# Editing a nanobody against a JAB domain-containing protein

The site on this JAB domain-containing protein from Bradymonadales mixes aromatic rings, prolines and methionines with charged side chains and exposed backbone. A binder has to cover the greasy parts without stranding polar groups that would otherwise bond to water. Ours is a 113-residue nanobody.

Target sequence: MSASSKTIDARWTPALLNELTRWVSRAYPEEGCGLILQGEGDAWRFHGCENVADKYHRLDPEQYPRTARDFYMIDPMEFVRADERGEALAVIVHSHPDVGDYFSAEDIAAATFPRDSDDEPLEPIYPDTDYLVVSVRKGKADGATLFRFDEERGEFASVKRFTEQELTGSAAPVA

Starting nanobody: DVQLQASGGGSVQAGGSLRLSCVASQNILVFLGVGWYRQVPGSQRERVALIKKDKPTYAGSVEGRFTISRDNAKNSIYLQMNNLKPEDSAVYYCRAGAQGHYWGQGTQVTVSS

Predicted complex (target, then binder):
Amino acid sequence: MSASSKTIDARWTPALLNELTRWVSRAYPEEGCGLILQGEGDAWRFHGCENVADKYHRLDPEQYPRTARDFYMIDPMEFVRADERGEALAVIVHSHPDVGDYFSAEDIAAATFPRDSDDEPLEPIYPDTDYLVVSVRKGKADGATLFRFDEERGEFASVKRFTEQELTGSAAPVA
Amino acid sequence: DVQLQASGGGSVQAGGSLRLSCVASQNILVFLGVGWYRQVPGSQRERVALIKKDKPTYAGSVEGRFTISRDNAKNSIYLQMNNLKPEDSAVYYCRAGAQGHYWGQGTQVTVSS
């Protein structure tokens, strides 16, 4: 058996995966969301966020036509508070209810600066931040895919897939 | 809630200058992808200037004439527009991106020849 030359980042612990999975699954049938923040010692923690898409849709449905059932929005104060705590944005997490863990055209548009045409190169808003999409079907997570912007290819690429067991398995007991 | 308010538009003769301002209701703009866009009736909004991380970038048609800046103490971003041309006439919008895109109300710029 050839060992893969790829090693997942050790900061993807079972406890982190369990926590983020529980959070976004509770939003079903809406998209759940949150942030993985990097603090002192490069430690990661998950911070669950409210999906505010419905709030903005109600305020101005012409400007914000999507709802929490098929879109997510994170209150910008979450980024302000993370910075005040000295934390960097490592991963943005969201879930797709009943449609799978692909990175959709809408996800790409939300992650990048607008373009004048599809012929212009994609430009990520947060070039050092990965995106984790969690598939939640009938309220249960069944997989997740991590996407990263590949500068050479000019596109987001899948860099790791987590299985249902990796997302929902127990954290290792102490001892 | 995020509220963005753009102002500073007006009428000016070609060759003149204007300074646009966009004020956020909270001190959030330093943490977002921020920029200025413009739109003429019947067209899509087009990019004018963006701050990507800490670096400003510009549409080729305005490079060298326009300068985007950010003032965190005033919760504001600015667009300094020099050597204005009639083709710069448009409604100008500020935009802030995170997960989701937040737009200000437009401010009209009219450049007469």
């Amino acid at each position: 058996m050839s060992a893969s030359s790829k090693t997942i980042d050790a900061r993807w612990t079972p406890a982190l995966l369990n926590e983020l999975t529980r959070w976004v699954s509770r939003a079903y049938p809406e998209e759940g969301c949150g942030l993985i923040l990097q603090g002192e010692g490069d430690a990661w923690r998950f911070h669950g966020c409210e999906n505010v898409a419905d709030k903005y849709h109600r305020l101005d449905p012409e400007q914000y036509p999507r709802t929490a059932r098929d879109f997510y929005m994170i209150d910008p104060m979450e980024f302000v508070r993370a910075d005040e705590r000295g934390e960097a944005l490592a991963v943005i997490v969201h879930s797709h209810p009943d449609v799978g863990d692909y990175f959709s055209a809408e996800d790409i548009a939300a992650a990048t600066f607008p373009r004048d045409s599809d012929d212009e190169p994609l430009e990520p808003i947060y070039p050092d931040t990965d995106y984790l999409v969690v598939s939640v079907r009938k309220g249960k997570a069944d997989g997740a895919t991590l996407f990263r912007f590949d500068e050479e290819r000019g596109e987001f690429a899948s860099v790791k897939r987590f299985t249902e067991q990796e997302l929902t398995g127990s954290a290792a007991p102490v001892a | 809630d995020v509220q963005l308010q753009a102002s500073g538009g007006g009428s000016v003769q070609a060759g003149g200058s204007l300074r646009l301002s966009c004020v956020a209701s909270q001190n959030i703009l330093v943490f977002l992808g921020v920029g200025w866009y413009r739109q003429v009736p019947g067209s899509q909004r087009e990019r004018v200037a963006l701050i990507k991380k800490d670096k400003p970038t510009y549409a080729g048609s305005v490079e060298g004439r326009f300068t985007i800046s950010r003032d965190n103490a005033k919760n504001s971003i600015y667009l300094q527009m020099n050597n204005l041309k009639p083709e710069d006439s448009a409604v100008y919008y500020c935009r802030a991106g995170a997960q989701g895109h937040y737009w200000g109300q437009g401010t009209q710029v009219t450049v007469s020849s």

Every structure and effect described here comes from computer prediction, with nothing measured. Positions run sequentially along each chain, without antibody numbering, and residues are the binder's unless marked as the target's. Each mutant is compared with the parent, the best design so far.

## Y to K at position 102

The Y to K variant at position 102 is predicted to reduce affinity sharply. In the parent, CDR3 residue Y102 lies against target Y56, M73 and P76 and hydrogen bonds to the backbone of target I74. The mutant has no reliable pose, so its contacts are unknown. A charge probably suits this nonpolar patch poorly.

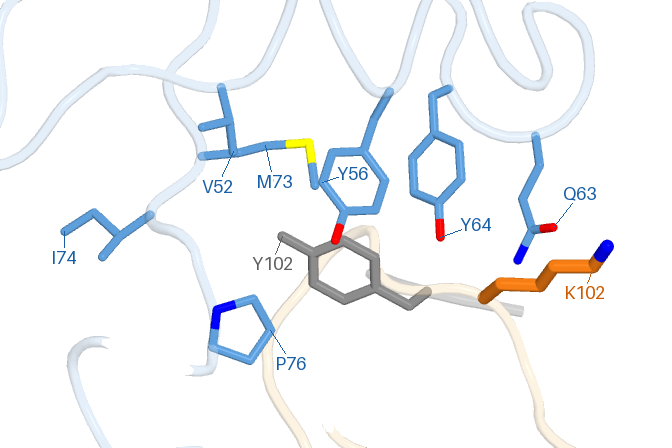
Y to K at position 102 near target Y56, M73 and P76, with the old side chain gray, the new one orange and target residues blue. Dashes in these pictures mark polar contacts in a single prediction; the text goes by what most predictions agree on, which may be fewer bonds.

## I to L at position 28

With I to L at position 28, the modelled binder appears to hold the target just as tightly. I28, in CDR1, rests on target P76 and V80, which leucine only grazes, and Q99 loses a backbone hydrogen bond to target I74. These contacts may contribute little. The parent stays.

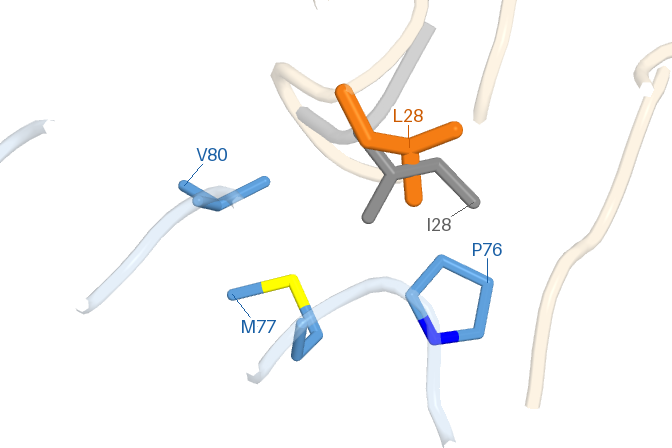
I to L at position 28, beside target P76, M77 and V80.

## L to V at position 50

Changing L to V at position 50 seems to do nothing for predicted binding. Neither CDR2 side chain makes lasting contact with the target, which may explain the indifference. The edit is left behind.

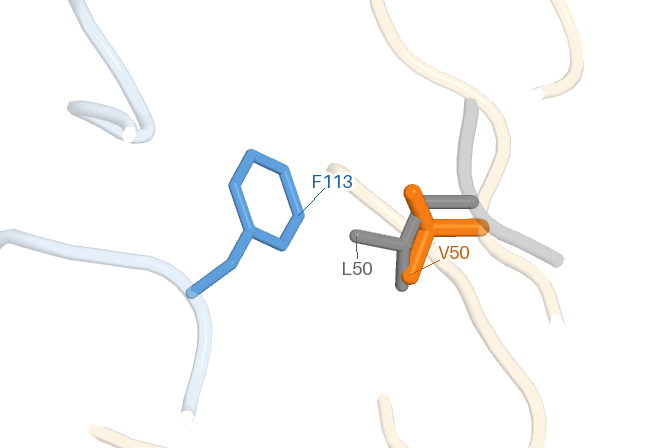
L to V at position 50, with target F113.

## N to F at position 27 and H to M at position 101

The variant with N to F at position 27 and H to M at position 101 has lower predicted affinity. Either residue at 27 only brushes target V80. In CDR3, H101 hydrogen bonds to the backbone of target A109, and methionine loses that bond. This is a plausible cause, though the pair cannot establish it.

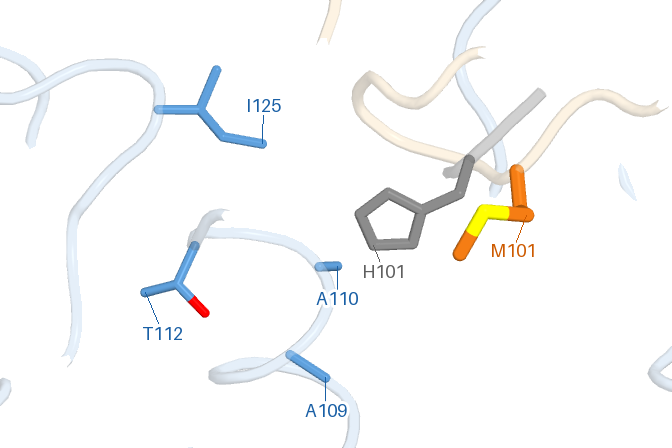
H to M at position 101, near target A109, A110 and T112.

## Y to R at position 102

With Y to R at position 102, the binder is expected to bind far less tightly. As with lysine, tyrosine's packing and backbone bond give way to an uncertain pose. The shared result suggests that the patch around target Y56 and P76 disfavors positive charge.

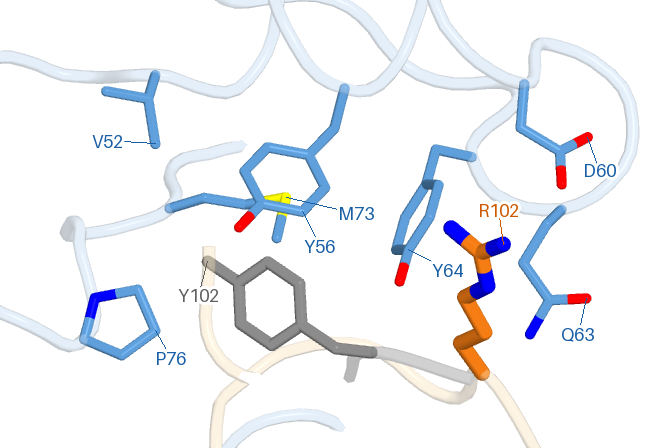
Y to R at position 102, near target Y56, M73 and P76.

## L to I at position 32 and G to K at position 33

Changing L to I at position 32 and G to K at position 33 seems to hurt predicted binding. Residue 32 trades target P76 for I125 and Y126, while lysine presses against target F113 and I125, which glycine hardly reaches. Other CDR1 contacts disappear, including F31's backbone bond to target Y126. Crowding may displace the loop, but either edit could be responsible.

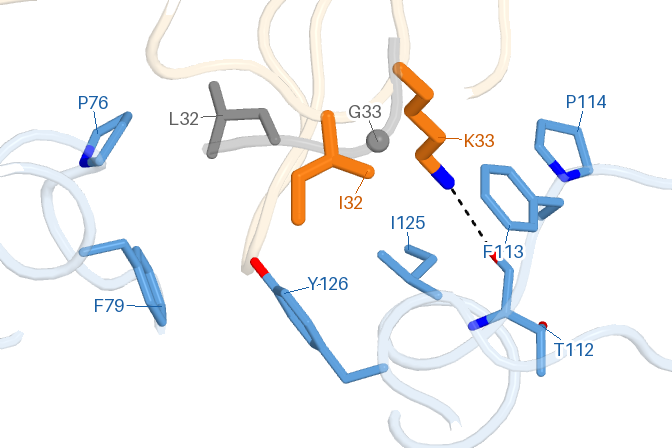
L to I at position 32 and G to K at position 33, near target F113, I125 and Y126.

## Q to T at position 26

The Q to T variant at position 26 enhances predicted affinity. Glutamine leans on target M77, whereas the shorter threonine scarcely meets it. Further along CDR1, V30 takes over target V80 from I28 and F31, F31 reaches target P76, and L32 meets target F113. The benefit may come from this reseating of the loop. This mutant becomes the parent.

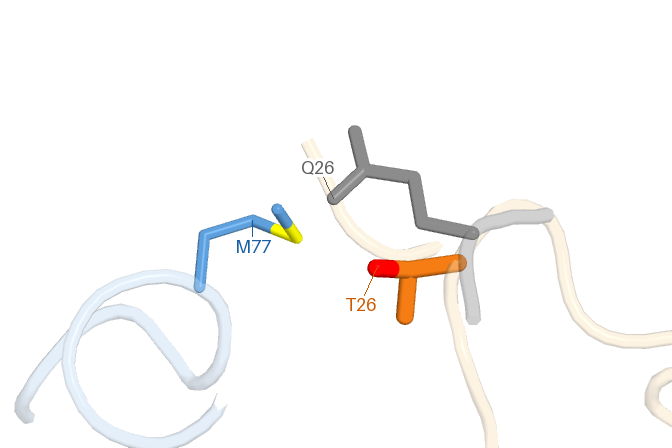
Q to T at position 26, beside target M77.

## Q to M at position 99 and G to Y at position 100

With Q to M at position 99 and G to Y at position 100, the modelled binder holds less tightly. Methionine keeps glutamine's packing and adds target I92, but loses the hydrogen bond to target Y72. Tyrosine, replacing a glycine without steady contacts, lies on target Y64, F71 and M73 and bonds to the backbone of target Q63. The extra packing may not repay the lost bond or glycine's flexibility.

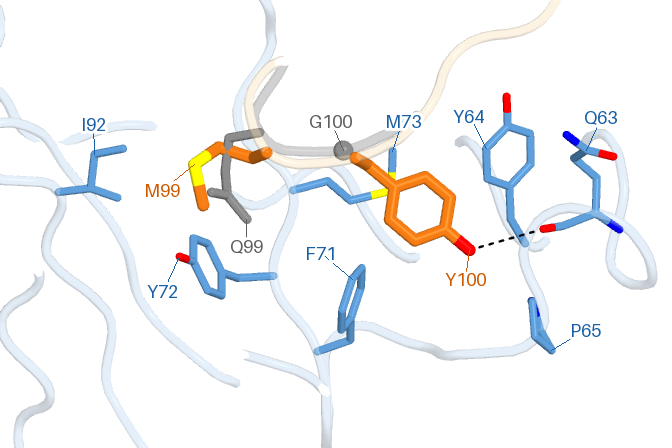
Q to M at position 99 and G to Y at position 100, near target Y64, F71, Y72 and I92.

## V to I at position 30

Changing V to I at position 30 seems to make no difference to predicted binding. Isoleucine keeps valine's contact with target V80 and extends to target P76. Valine may already supply enough nonpolar surface, and it stays.

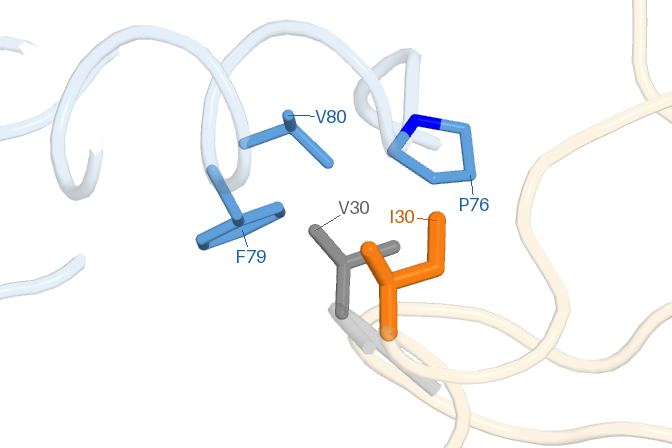
V to I at position 30, near target P76 and V80.

## L to P at position 32

The L to P variant at position 32 raises predicted affinity. Leucine contacts target F113, I125 and Y126, and proline keeps the last two. Elsewhere, Y37 meets target P114 and R47 gains a backbone hydrogen bond to target D116. Removing leucine's bulk may let the binder settle differently. Proline is carried forward.

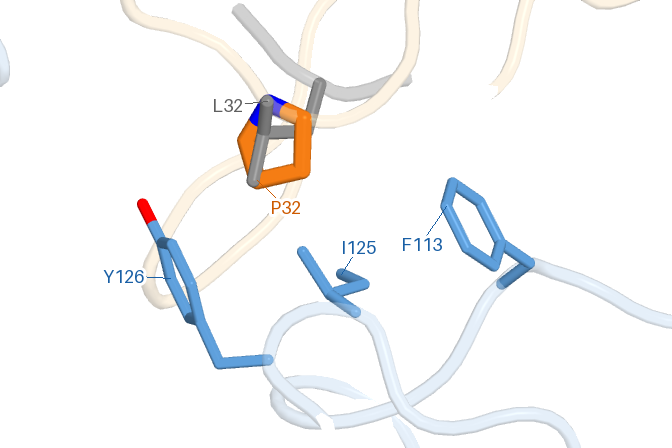
L to P at position 32, beside target F113, I125 and Y126.

## T to V at position 26 and G to I at position 100

With T to V at position 26 and G to I at position 100, binding is expected to weaken. Valine gives up the contact T26 now makes with target M77. Isoleucine reaches target F71 and M73 but loses G100's backbone hydrogen bond to target A110. Both pairs that enlarge position 100 fare worse, hinting that glycine suits the loop.

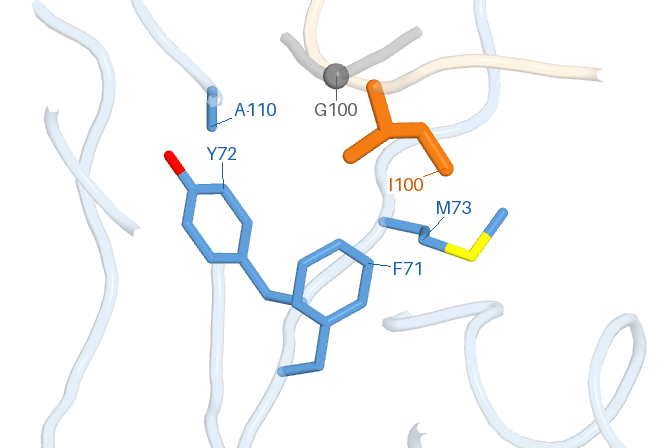
G to I at position 100, near target F71, M73 and A110.

## T to D at position 26 and Y to M at position 102

Changing T to D at position 26 and Y to M at position 102 seems to leave predicted binding unchanged. Aspartate still touches target M77. Methionine retains target Y56 and P76 but loses M73 and the bond to I74. An uncharged, nonpolar chain thus looks tolerable at 102, although the edits could offset each other. Neither is kept.

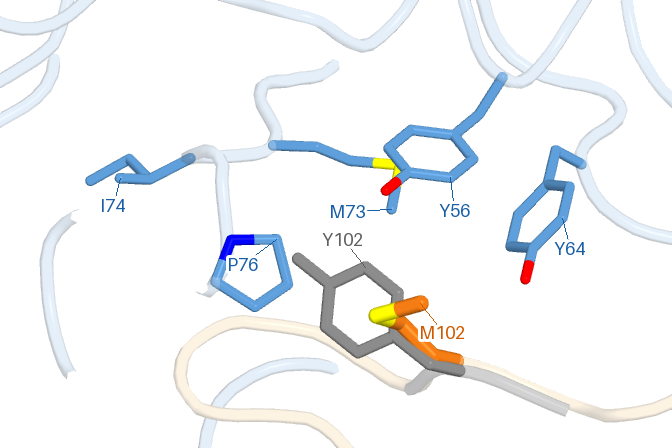
Y to M at position 102, near target Y56, M73 and P76.

## G to A at position 33

The G to A variant at position 33 reduces predicted affinity. The added methyl sits on target F113, which glycine only skims, while Y37 and R95 leave target P114 and R47 loses its bond to target D116. Even a small side chain here may disturb how the surfaces meet.

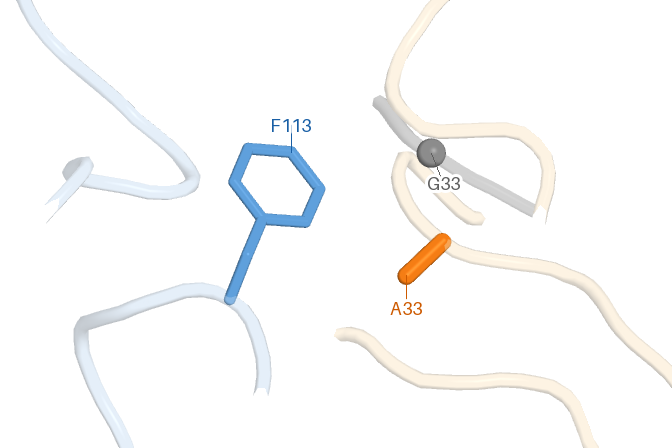
G to A at position 33, beside target F113.

## G to H at position 97

With G to H at position 97, the modelled binder appears to bind more tightly. This CDR3 glycine hardly reaches target I125, whereas histidine lies against target F113 and P114. Q99 also gains a hydrogen bond to target Y131, though Y37 and R95 let go of target P114. The flat ring probably fills useful space against two target rings. H97 joins the parent.

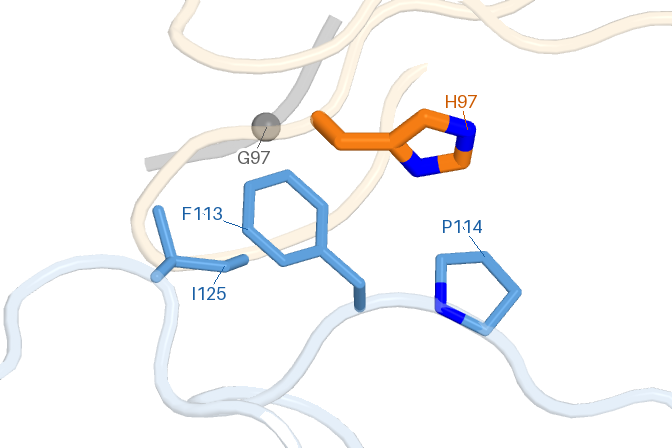
G to H at position 97, near target F113, P114 and I125.

## P to G at position 32 and Y to W at position 102

Changing P to G at position 32 and Y to W at position 102 seems to help predicted binding. Glycine largely withdraws from target F113, I125 and Y126. Tryptophan loses tyrosine's hydrogen bond but covers target V52 and I74 as well as Y56, M73 and P76. V30 gains a backbone bond to target Y126. Broader nonpolar coverage and a freer CDR1 could each contribute, and both edits are kept.

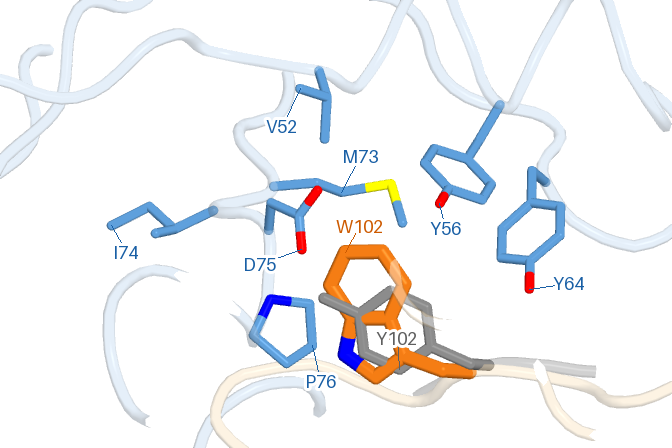
Y to W at position 102, among target V52, Y56, M73, I74 and P76.

## T to V at position 26 and V to L at position 30

The variant with T to V at position 26 and V to L at position 30 is predicted to be affinity-neutral. Residue 26 loses target M77 but keeps V80. Leucine preserves V30's packing against target V80 and D83 and its backbone bond to target Y126. The similar contacts fit the result, and the parent stands.

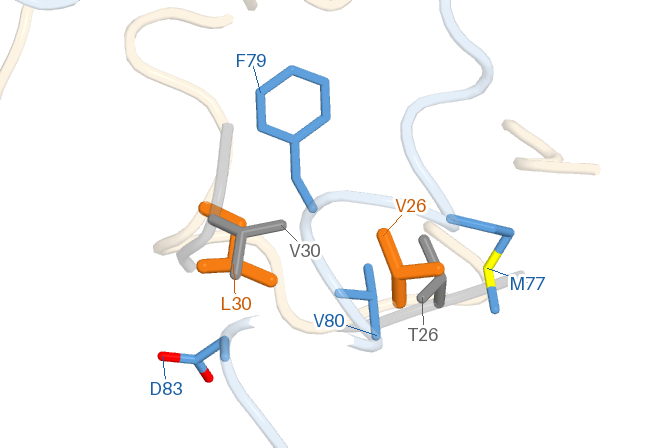
T to V at position 26 and V to L at position 30, near target M77, V80 and D83.

## G to L at position 33

With G to L at position 33, the binder is expected to bind much less tightly. Leucine pushes against target F113 and P114, where glycine makes little contact. The pose moves, and F31 replaces V30 on target V80 and D83. Together with the alanine and lysine mutants, this suggests there is little room for a side chain. Glycine stays.

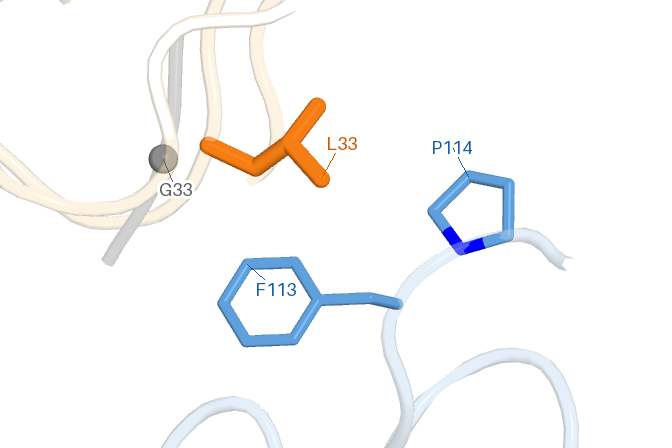
G to L at position 33, beside target F113 and P114.

## H to N at position 101

Changing H to N at position 101 seems to hurt predicted binding badly. H101 hydrogen bonds to the backbone of target A109 and T112. Asparagine makes neither bond and only brushes target Y64 and M73, while V30 again loses target V80 and D83. Since methionine also fails to bond here, histidine's reach and geometry probably matter beyond simple polarity.

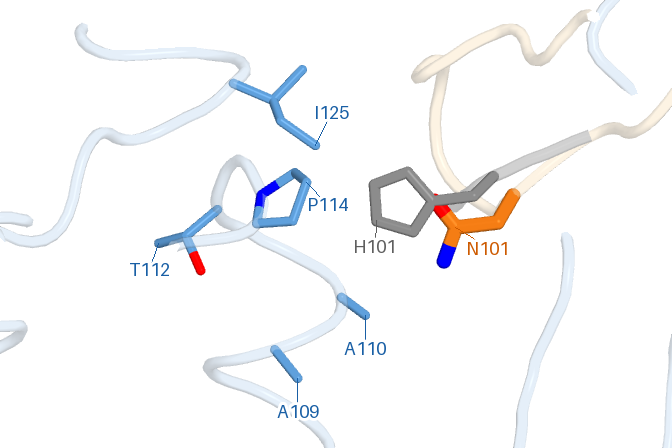
H to N at position 101, near target A109, A110 and T112.

## What this target wants from a binder

The best design carries T26, G32, H97 and W102. It has a confidently modelled interface and is predicted to bind far better than the starting nanobody.

Final nanobody: DVQLQASGGGSVQAGGSLRLSCVASTNILVFGGVGWYRQVPGSQRERVALIKKDKPTYAGSVEGRFTISRDNAKNSIYLQMNNLKPEDSAVYYCRAHAQGHWWGQGTQVTVSS

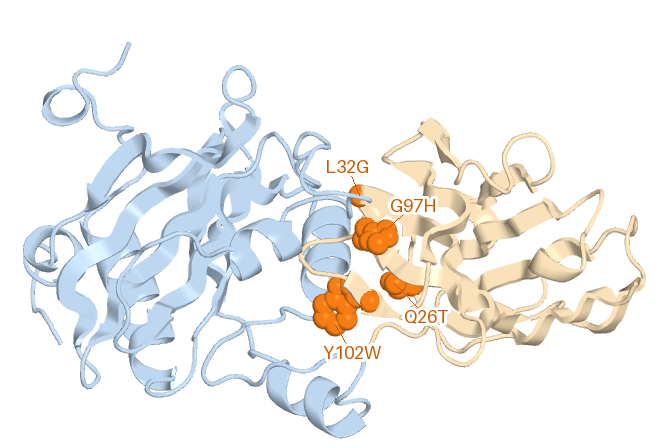
The whole final complex, with the target pale blue, the binder pale orange and side chains that differ from the start as orange spheres.

The predictions favor an interface built around CDR3. They prefer a broad, uncharged side chain at 102 against target Y56, M73 and P76, histidine at 101 bonding to the target backbone, and histidine at 97 against target F113 and P114. Q99, bonding to target Y72 and Y131, and G100, pairing with target A110, look worth keeping, though they change only in double mutants.

In CDR1, they favor threonine over glutamine at 26, an aliphatic residue at 30 against target V80, a compact residue at 32 and glycine at 33. D1, R47 and K52 form modelled salt bridges with target K55, D116 and E123, respectively, but their value is untested.

The predictions argue against positive charge at 102, any side chain at 33, bulk at 100 and losing the hydrogen bonds of H101. On this surface, added packing appears useful only when the neighboring loops stay well seated.